The target is 8-oxo-dGTP diphosphatase from a Gammaproteobacteria bacterium.

Target sequence: MNINEKFLQVVIGIIGNSKGEFLLSTRHTKPIYNDYLEFPGGKVKSSETNEDALIRELREEITISAEEFYAMDSIVYQYDNLDVELHPYRVISYSGKPVANEEEDIIWVSKKCLEEKKILPGSVAVIYDLLS

Starting minibinder: MSEAEKAAEMLKELSKHMSKEDFDKLVAHVEKQLAEANKRKPLSKDEAGKKAKKTIVKFLARHGFTEALYLVLRLVLRWQ

Modelled complex:
């Protein structure tokens, strides 16, 4: 990451199931966000493409190998001291079964339950695009 | 509800939950983006409503209006 970059580059994977639920994860590394959900993903390294970052992050965080996916519109949002450019990918197919590593939990969330959940602001804007 | 009516409802609710200064900036931004989009390709009323809603959400996210974003999500979910 170049500390002079205006926008932190982040990718996320949008993974659904046949029930119309979306896969979200908890974040356990920042106490103020312990109850918050977000789509799985992470920072893009300077040495990789967004697509490479997506594949790596989903493998690292939820133990799946993304196969078919496509980019959605990027979203810029403010996060603490940094502006973030979020690159969402709709994941169409993958191998493996989603299993969170020890620092995270994953949950399938129905559209109905989204009102009841605390969701990080960047993920909220993505959900708007999915529902439109 | 039409897309224009949905955009209007979104702005009405946001006006209750944002400072006048921030809300006026939001409205000005939406009007500017719609005017620019219309110059490139005339928008139907429905297309303008959809563009307005997307513009609102992007503005709220870009500027960190977190509570406003949650309000908008709740509205969108009710429309479903």

Every structure and change in binding described here is a computed prediction, not a measurement.

Problem 1. The starting design is the first reference. Does R74K, in its helix 4, reduce predicted affinity for the target?

Solution. No, it leaves it about as is. R74 only grazes target E115, while lysine packs against it. Both offer a positive charge to this acidic residue, which may make them interchangeable. The reference stays.

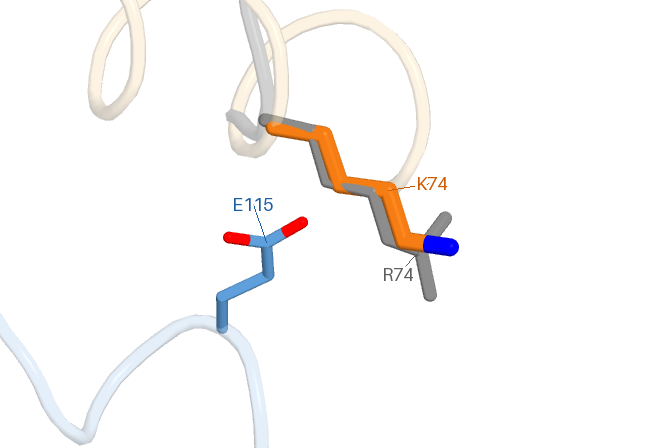
R74K beside target E115, with the old side chain gray, the new one orange and target residues blue. Throughout, dashed lines are the polar contacts of just the one model drawn; the text counts only contacts that most of the models share.

Problem 2. Tell me whether the L77I variant, altered in helix 4, gains or loses predicted affinity.

Solution. Neither; it is about unchanged. Leucine packs against target K111, L114, E115 and L131. Isoleucine, equally hydrophobic but branched nearer the backbone, keeps only L114 and E115, apparently at little cost. L77 stays.

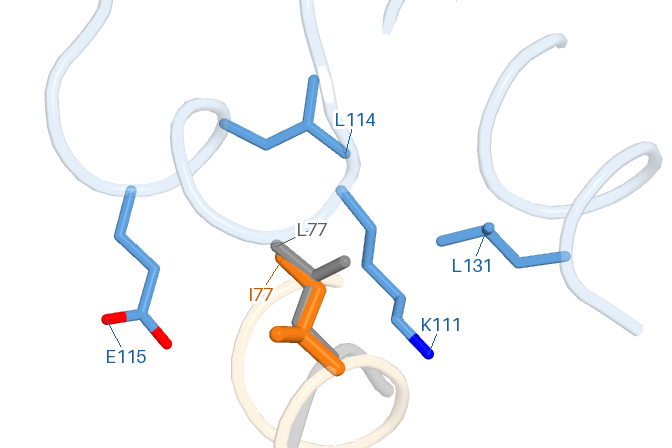
L77I with target K111, L114, E115 and L131.

Problem 3. Weaker or stronger in prediction: the binder with Q80E, in its terminal loop?

Solution. Weaker. Glutamine packs against target K111 and hydrogen-bonds to both K111 and the backbone of target L131. Glutamate scarcely reaches either, and binder A61 loses its packing on target Y77. A negative charge near lysine looks attractive, but glutamate lacks the amide's hydrogen-bond donor, which may matter more. Q80 stays.

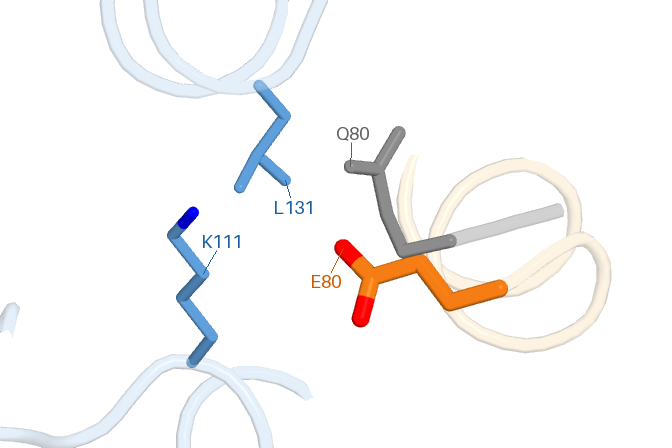
Q80E with target K111 and L131.

Problem 4. Do A61L in helix 3 and L73F in helix 4 together reduce predicted affinity?

Solution. No, they raise it. A61 packs on target Y77 and forms a backbone hydrogen bond with target Q78. Leucine gives up that bond but spans target I75, Y77, P121 and G122. F73 keeps the leucine's contacts with target V124 and I127 and adds L114.

Elsewhere, binder L69 gains packing on target V124, while binder R74 packs on target E115 and binder R78 forms a salt bridge with it. Binder R62 loses a backbone bond to target V76, and binder T66 and Y70 lose packing on target P121 and I119, respectively. The larger side chains probably fill hydrophobic space better, though neither mutation can be credited alone. This variant becomes the reference.

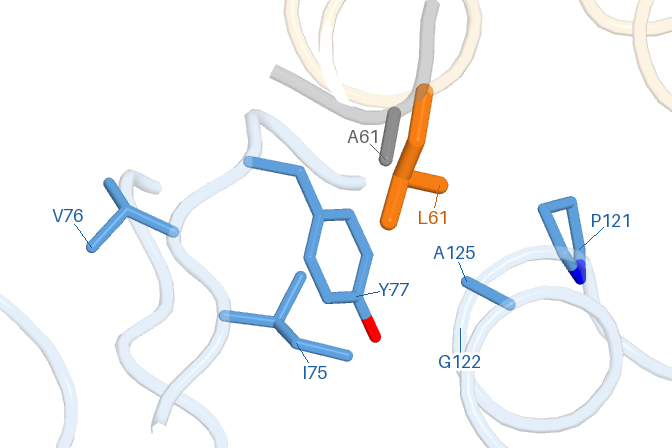
A61L with target I75, V76, Y77, P121, G122 and A125.

Problem 5. Tell me whether the K53R variant, altered in helix 3, gains or loses predicted affinity.

Solution. Neither; it is about unchanged. Lysine brushes target Y128, and arginine hydrogen-bonds to it. The new bond may do little more than replace one with water. K53 stays.

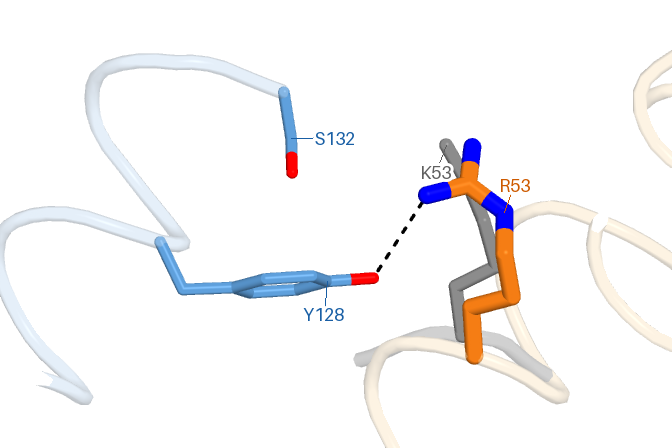
K53R with target Y128 and S132.

Problem 6. Weaker or stronger in prediction: the binder with R62Q in helix 3 and F73A in helix 4?

Solution. Much weaker, and the variant cannot be placed reliably on the target. In the reference, R62 packs on target V76, and F73 on target L114, V124 and I127. Removing the ring plausibly leaves a hydrophobic gap, but losing arginine could also contribute. Both mutations are dropped.

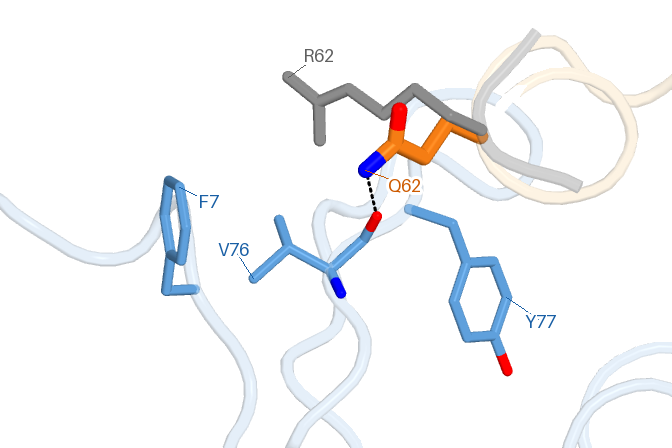
R62Q with target F7, V76 and Y77.

Problem 7. Does Y70L, in helix 4, reduce predicted affinity?

Solution. Yes, greatly. Tyrosine hydrogen-bonds to the backbone of target I119 and packs on target V124. Leucine, shorter and without a hydroxyl, makes only glancing contact with both, and binder L61 loses target G122. Hydrophobic character alone seems insufficient here. Y70 stays.

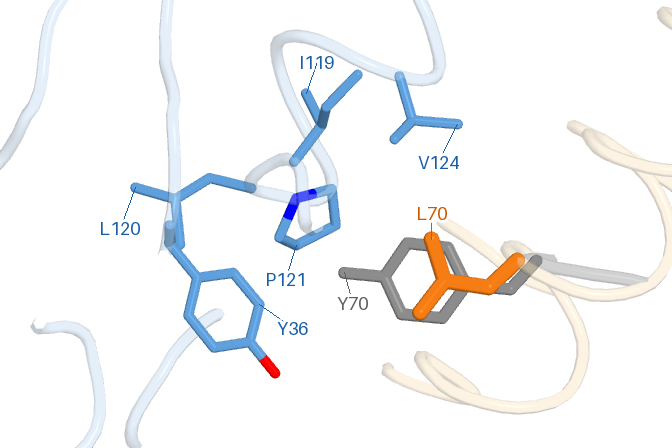
Y70L with target Y36, I119, L120, P121 and V124.

Problem 8. Tell me whether the F73Q variant gains or loses predicted affinity.

Solution. It loses a great deal, and its placement is uncertain. Phenylalanine lies against the nonpolar, helical target residues L114, V124 and I127, which probably offer a polar amide little in return for shedding water. This single mutation shows that position 73 matters in its own right. F73 stays.

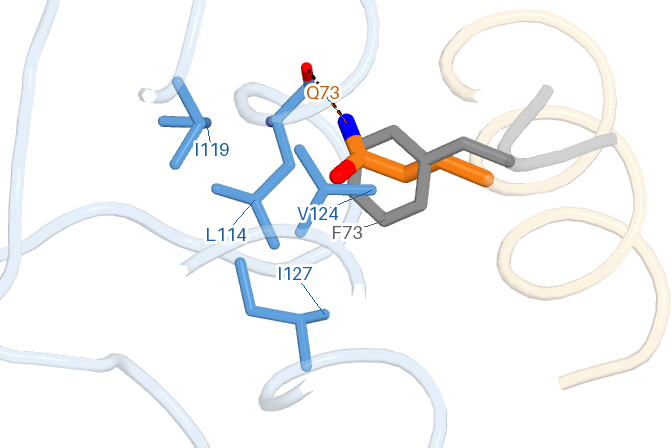
F73Q with target L114, I119, V124 and I127.

Problem 9. Weaker or stronger in prediction: the binder with L61N and Y70W?

Solution. Much weaker, with no dependable model of the complex. Asparagine puts a polar group where leucine covers target I75, Y77, P121 and G122. Tryptophan is bulkier than tyrosine and lacks the hydroxyl that likely binds the target I119 backbone. Either could be responsible, and both are dropped.

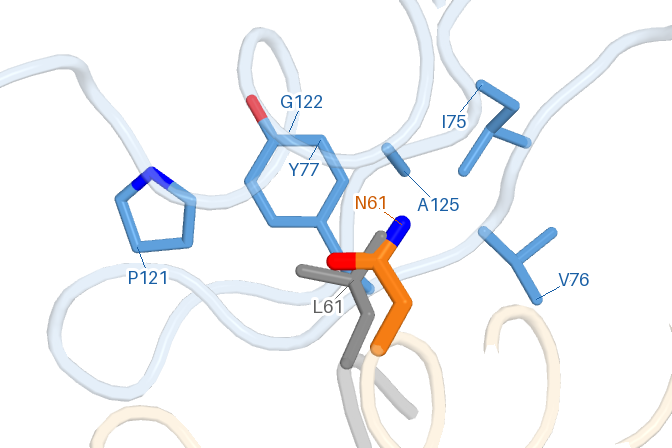
L61N with target I75, V76, Y77, P121, G122 and A125.

Problem 10. Does K58R, in helix 3, reduce predicted affinity?

Solution. No, it raises it greatly. Lysine has no lasting contact with the target. Arginine forms a salt bridge with target D129, hydrogen-bonds to the backbone of target S74 and packs on target I75. The charge is the same, so the gain probably comes from arginine's reach and its broad guanidinium group, which can engage several partners at once. This variant becomes the reference.

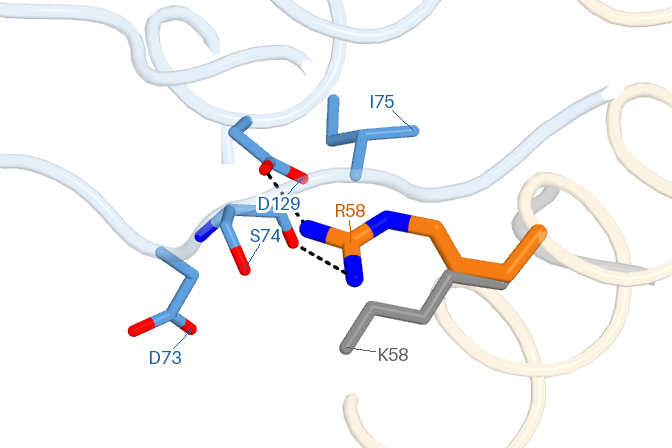
K58R with target D73, S74, I75 and D129.

Problem 11. Tell me whether R74K, made on this reference, gains or loses predicted affinity.

Solution. Neither; it is about unchanged. Arginine and lysine both pack on target E115, again suggesting that either long, positive side chain serves. R74 stays.

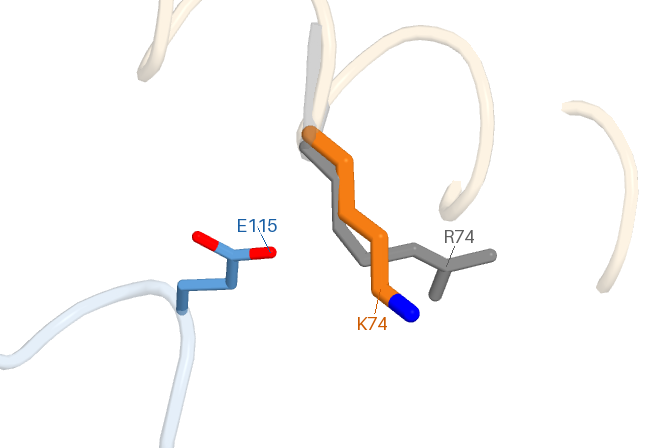
R74K with target E115.

Problem 12. Weaker or stronger in prediction: the binder with R62K?

Solution. Neither. Both side chains merely skim the target strand at V76, Y77 and Q78, so arginine seems to have little grip to lose. R62 stays.

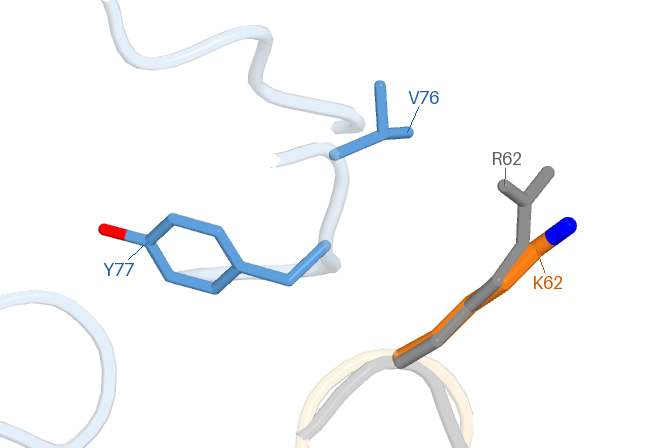
R62K with target V76 and Y77.

Problem 13. Do L61K and Y70V together reduce predicted affinity?

Solution. Yes, greatly, and no trustworthy binding arrangement emerges. Lysine brings a charge to the largely nonpolar patch of target Y77, P121 and G122. Valine is probably too short to replace tyrosine against target V124, and its side chain cannot hydrogen-bond to target I119. The two effects cannot be separated, and the reference stays.

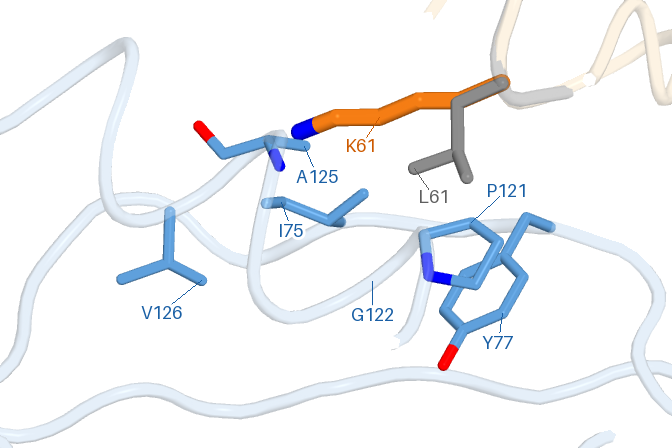
L61K, laid onto the earlier design's pose, with target I75, Y77, P121, G122, A125 and V126.

Problem 14. Tell me whether the variant with L69T and R74Q, both in helix 4, gains or loses predicted affinity.

Solution. It loses a great deal. L69 packs on target P121 and V124, whereas the smaller threonine only brushes V124. Neutral Q74 hardly meets target E115, where arginine packs, and binder R78 loses its salt bridge to that glutamate. Binder L61 gains a backbone bond to target Q78 and packing on target A125, and binder R62 reaches target F7, but these do not compensate. Lost packing, lost charge or both may explain the result. The reference stays.

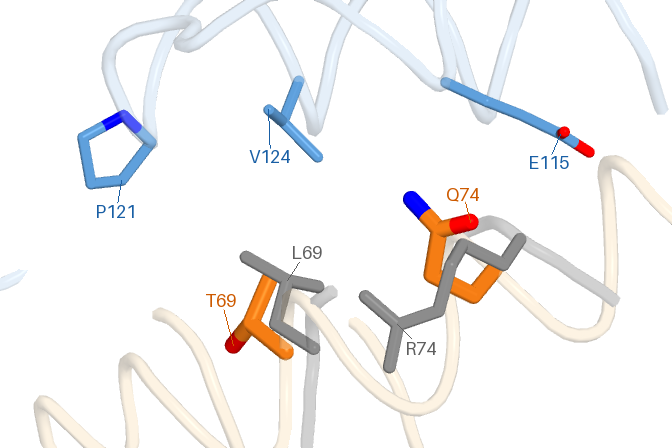
L69T and R74Q with target E115, P121 and V124.

Problem 15. Weaker or stronger in prediction: the binder with L61Y and Y70K?

Solution. Much weaker, with its position on the target unresolved. Tyrosine may crowd the space leucine fills by target Y77, P121 and G122, while lysine puts a flexible, charged chain where Y70 meets target I119 and V124. Since changing Y70 alone can be very costly, this says little about position 61. Both mutations are dropped.

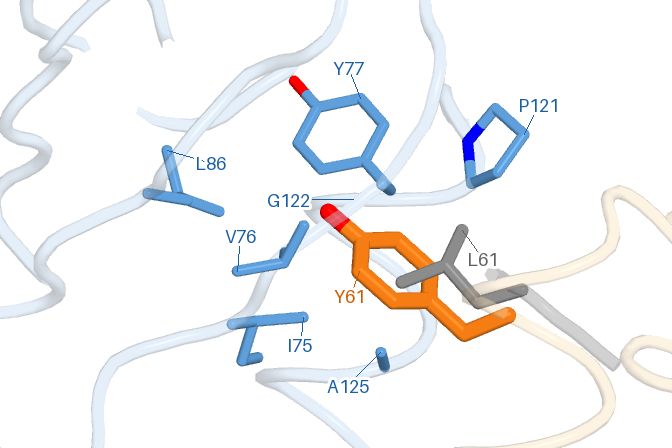
L61Y with target I75, V76, Y77, L86, P121, G122 and A125.

Problem 16. Does V76F, in helix 4 of the binder, reduce predicted affinity?

Solution. No, it raises it. Valine packs only on target Y128, while phenylalanine also covers target L131 and S132. The extra buried surface apparently outweighs two lost contacts, binder F73 with target I119 and binder Q80 with target L131. This variant becomes the reference.

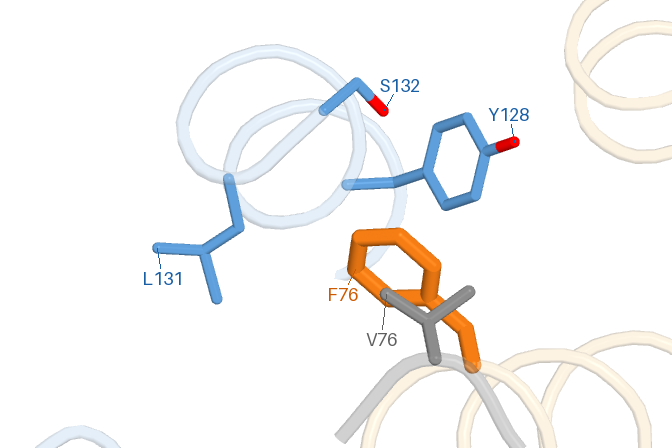
V76F with target Y128, L131 and S132.

Problem 17. Tell me whether the Y70N variant gains or loses predicted affinity.

Solution. It loses a great deal. Asparagine keeps the hydrogen bond to the target I119 backbone but not the packing on target V124. In helix 3, binder K54 loses its salt bridge to target D73, and binder V57 and R58 lose packing on target A125 and I75, respectively. A new backbone bond from binder R62 to target Q78 and packing of binder T66 on target Y36 do not make up for this. The hydrogen bond alone seems insufficient without tyrosine's ring. Y70 stays.

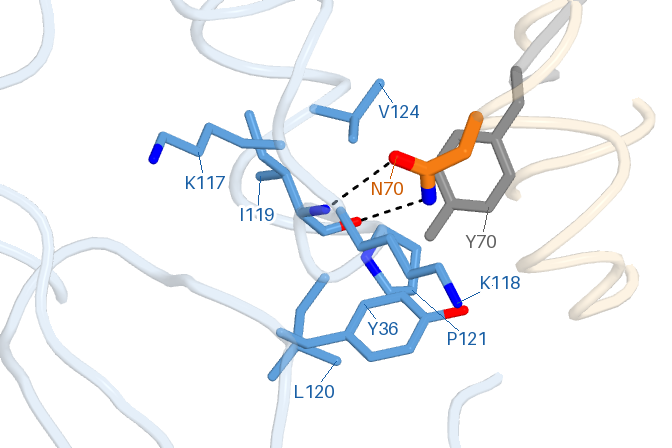
Y70N with target Y36, K117, K118, I119, L120, P121 and V124.

The best design carries K58R, A61L, L73F and V76F. Its interface is modelled with confidence, and it is predicted to bind much more strongly than the starting design.

Final minibinder: MSEAEKAAEMLKELSKHMSKEDFDKLVAHVEKQLAEANKRKPLSKDEAGKKAKKTIVRFLLRHGFTEALYLVFRLFLRWQ

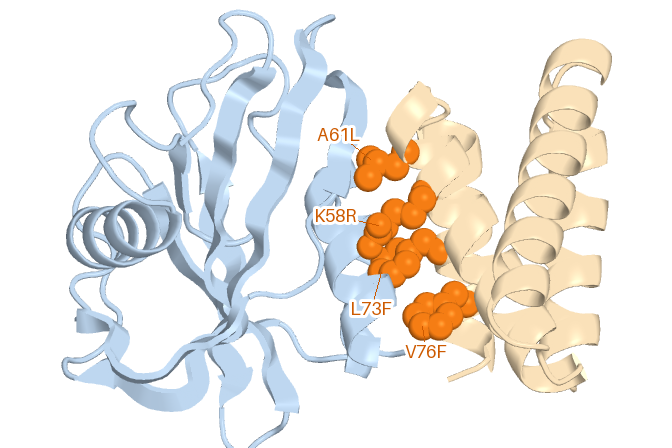
The final complex, with the target pale blue, the binder pale orange and side chains that differ from the start as orange spheres.

For this target, the predictions favor a well-filled hydrophobic center built from binder helices 3 and 4. F73 lies against target V124 and I127, and F76 covers target Y128, L131 and S132. Binder V57, L61 and L69 extend the nonpolar surface over target A125, Y77 and P121, though the evidence for L61 and L69 comes from paired mutations. Position 70 favors tyrosine, which both packs on target V124 and hydrogen-bonds to the target I119 backbone.

Around that center, the predictions favor arginine at binder position 58 to reach target D129, and glutamine at 80 beside target K111. Binder K54 and R78 add salt bridges to target D73 and E115. Lysine and arginine fare alike at binder positions 53, 62 and 74, as do leucine and isoleucine at 77. The changes to avoid are a polar residue at 73, a smaller side chain at 70 and glutamate at 80. Paired mutations also counsel caution with alanine at 73, with polar or charged residues at 61, and with shrinking L69 while neutralizing R74.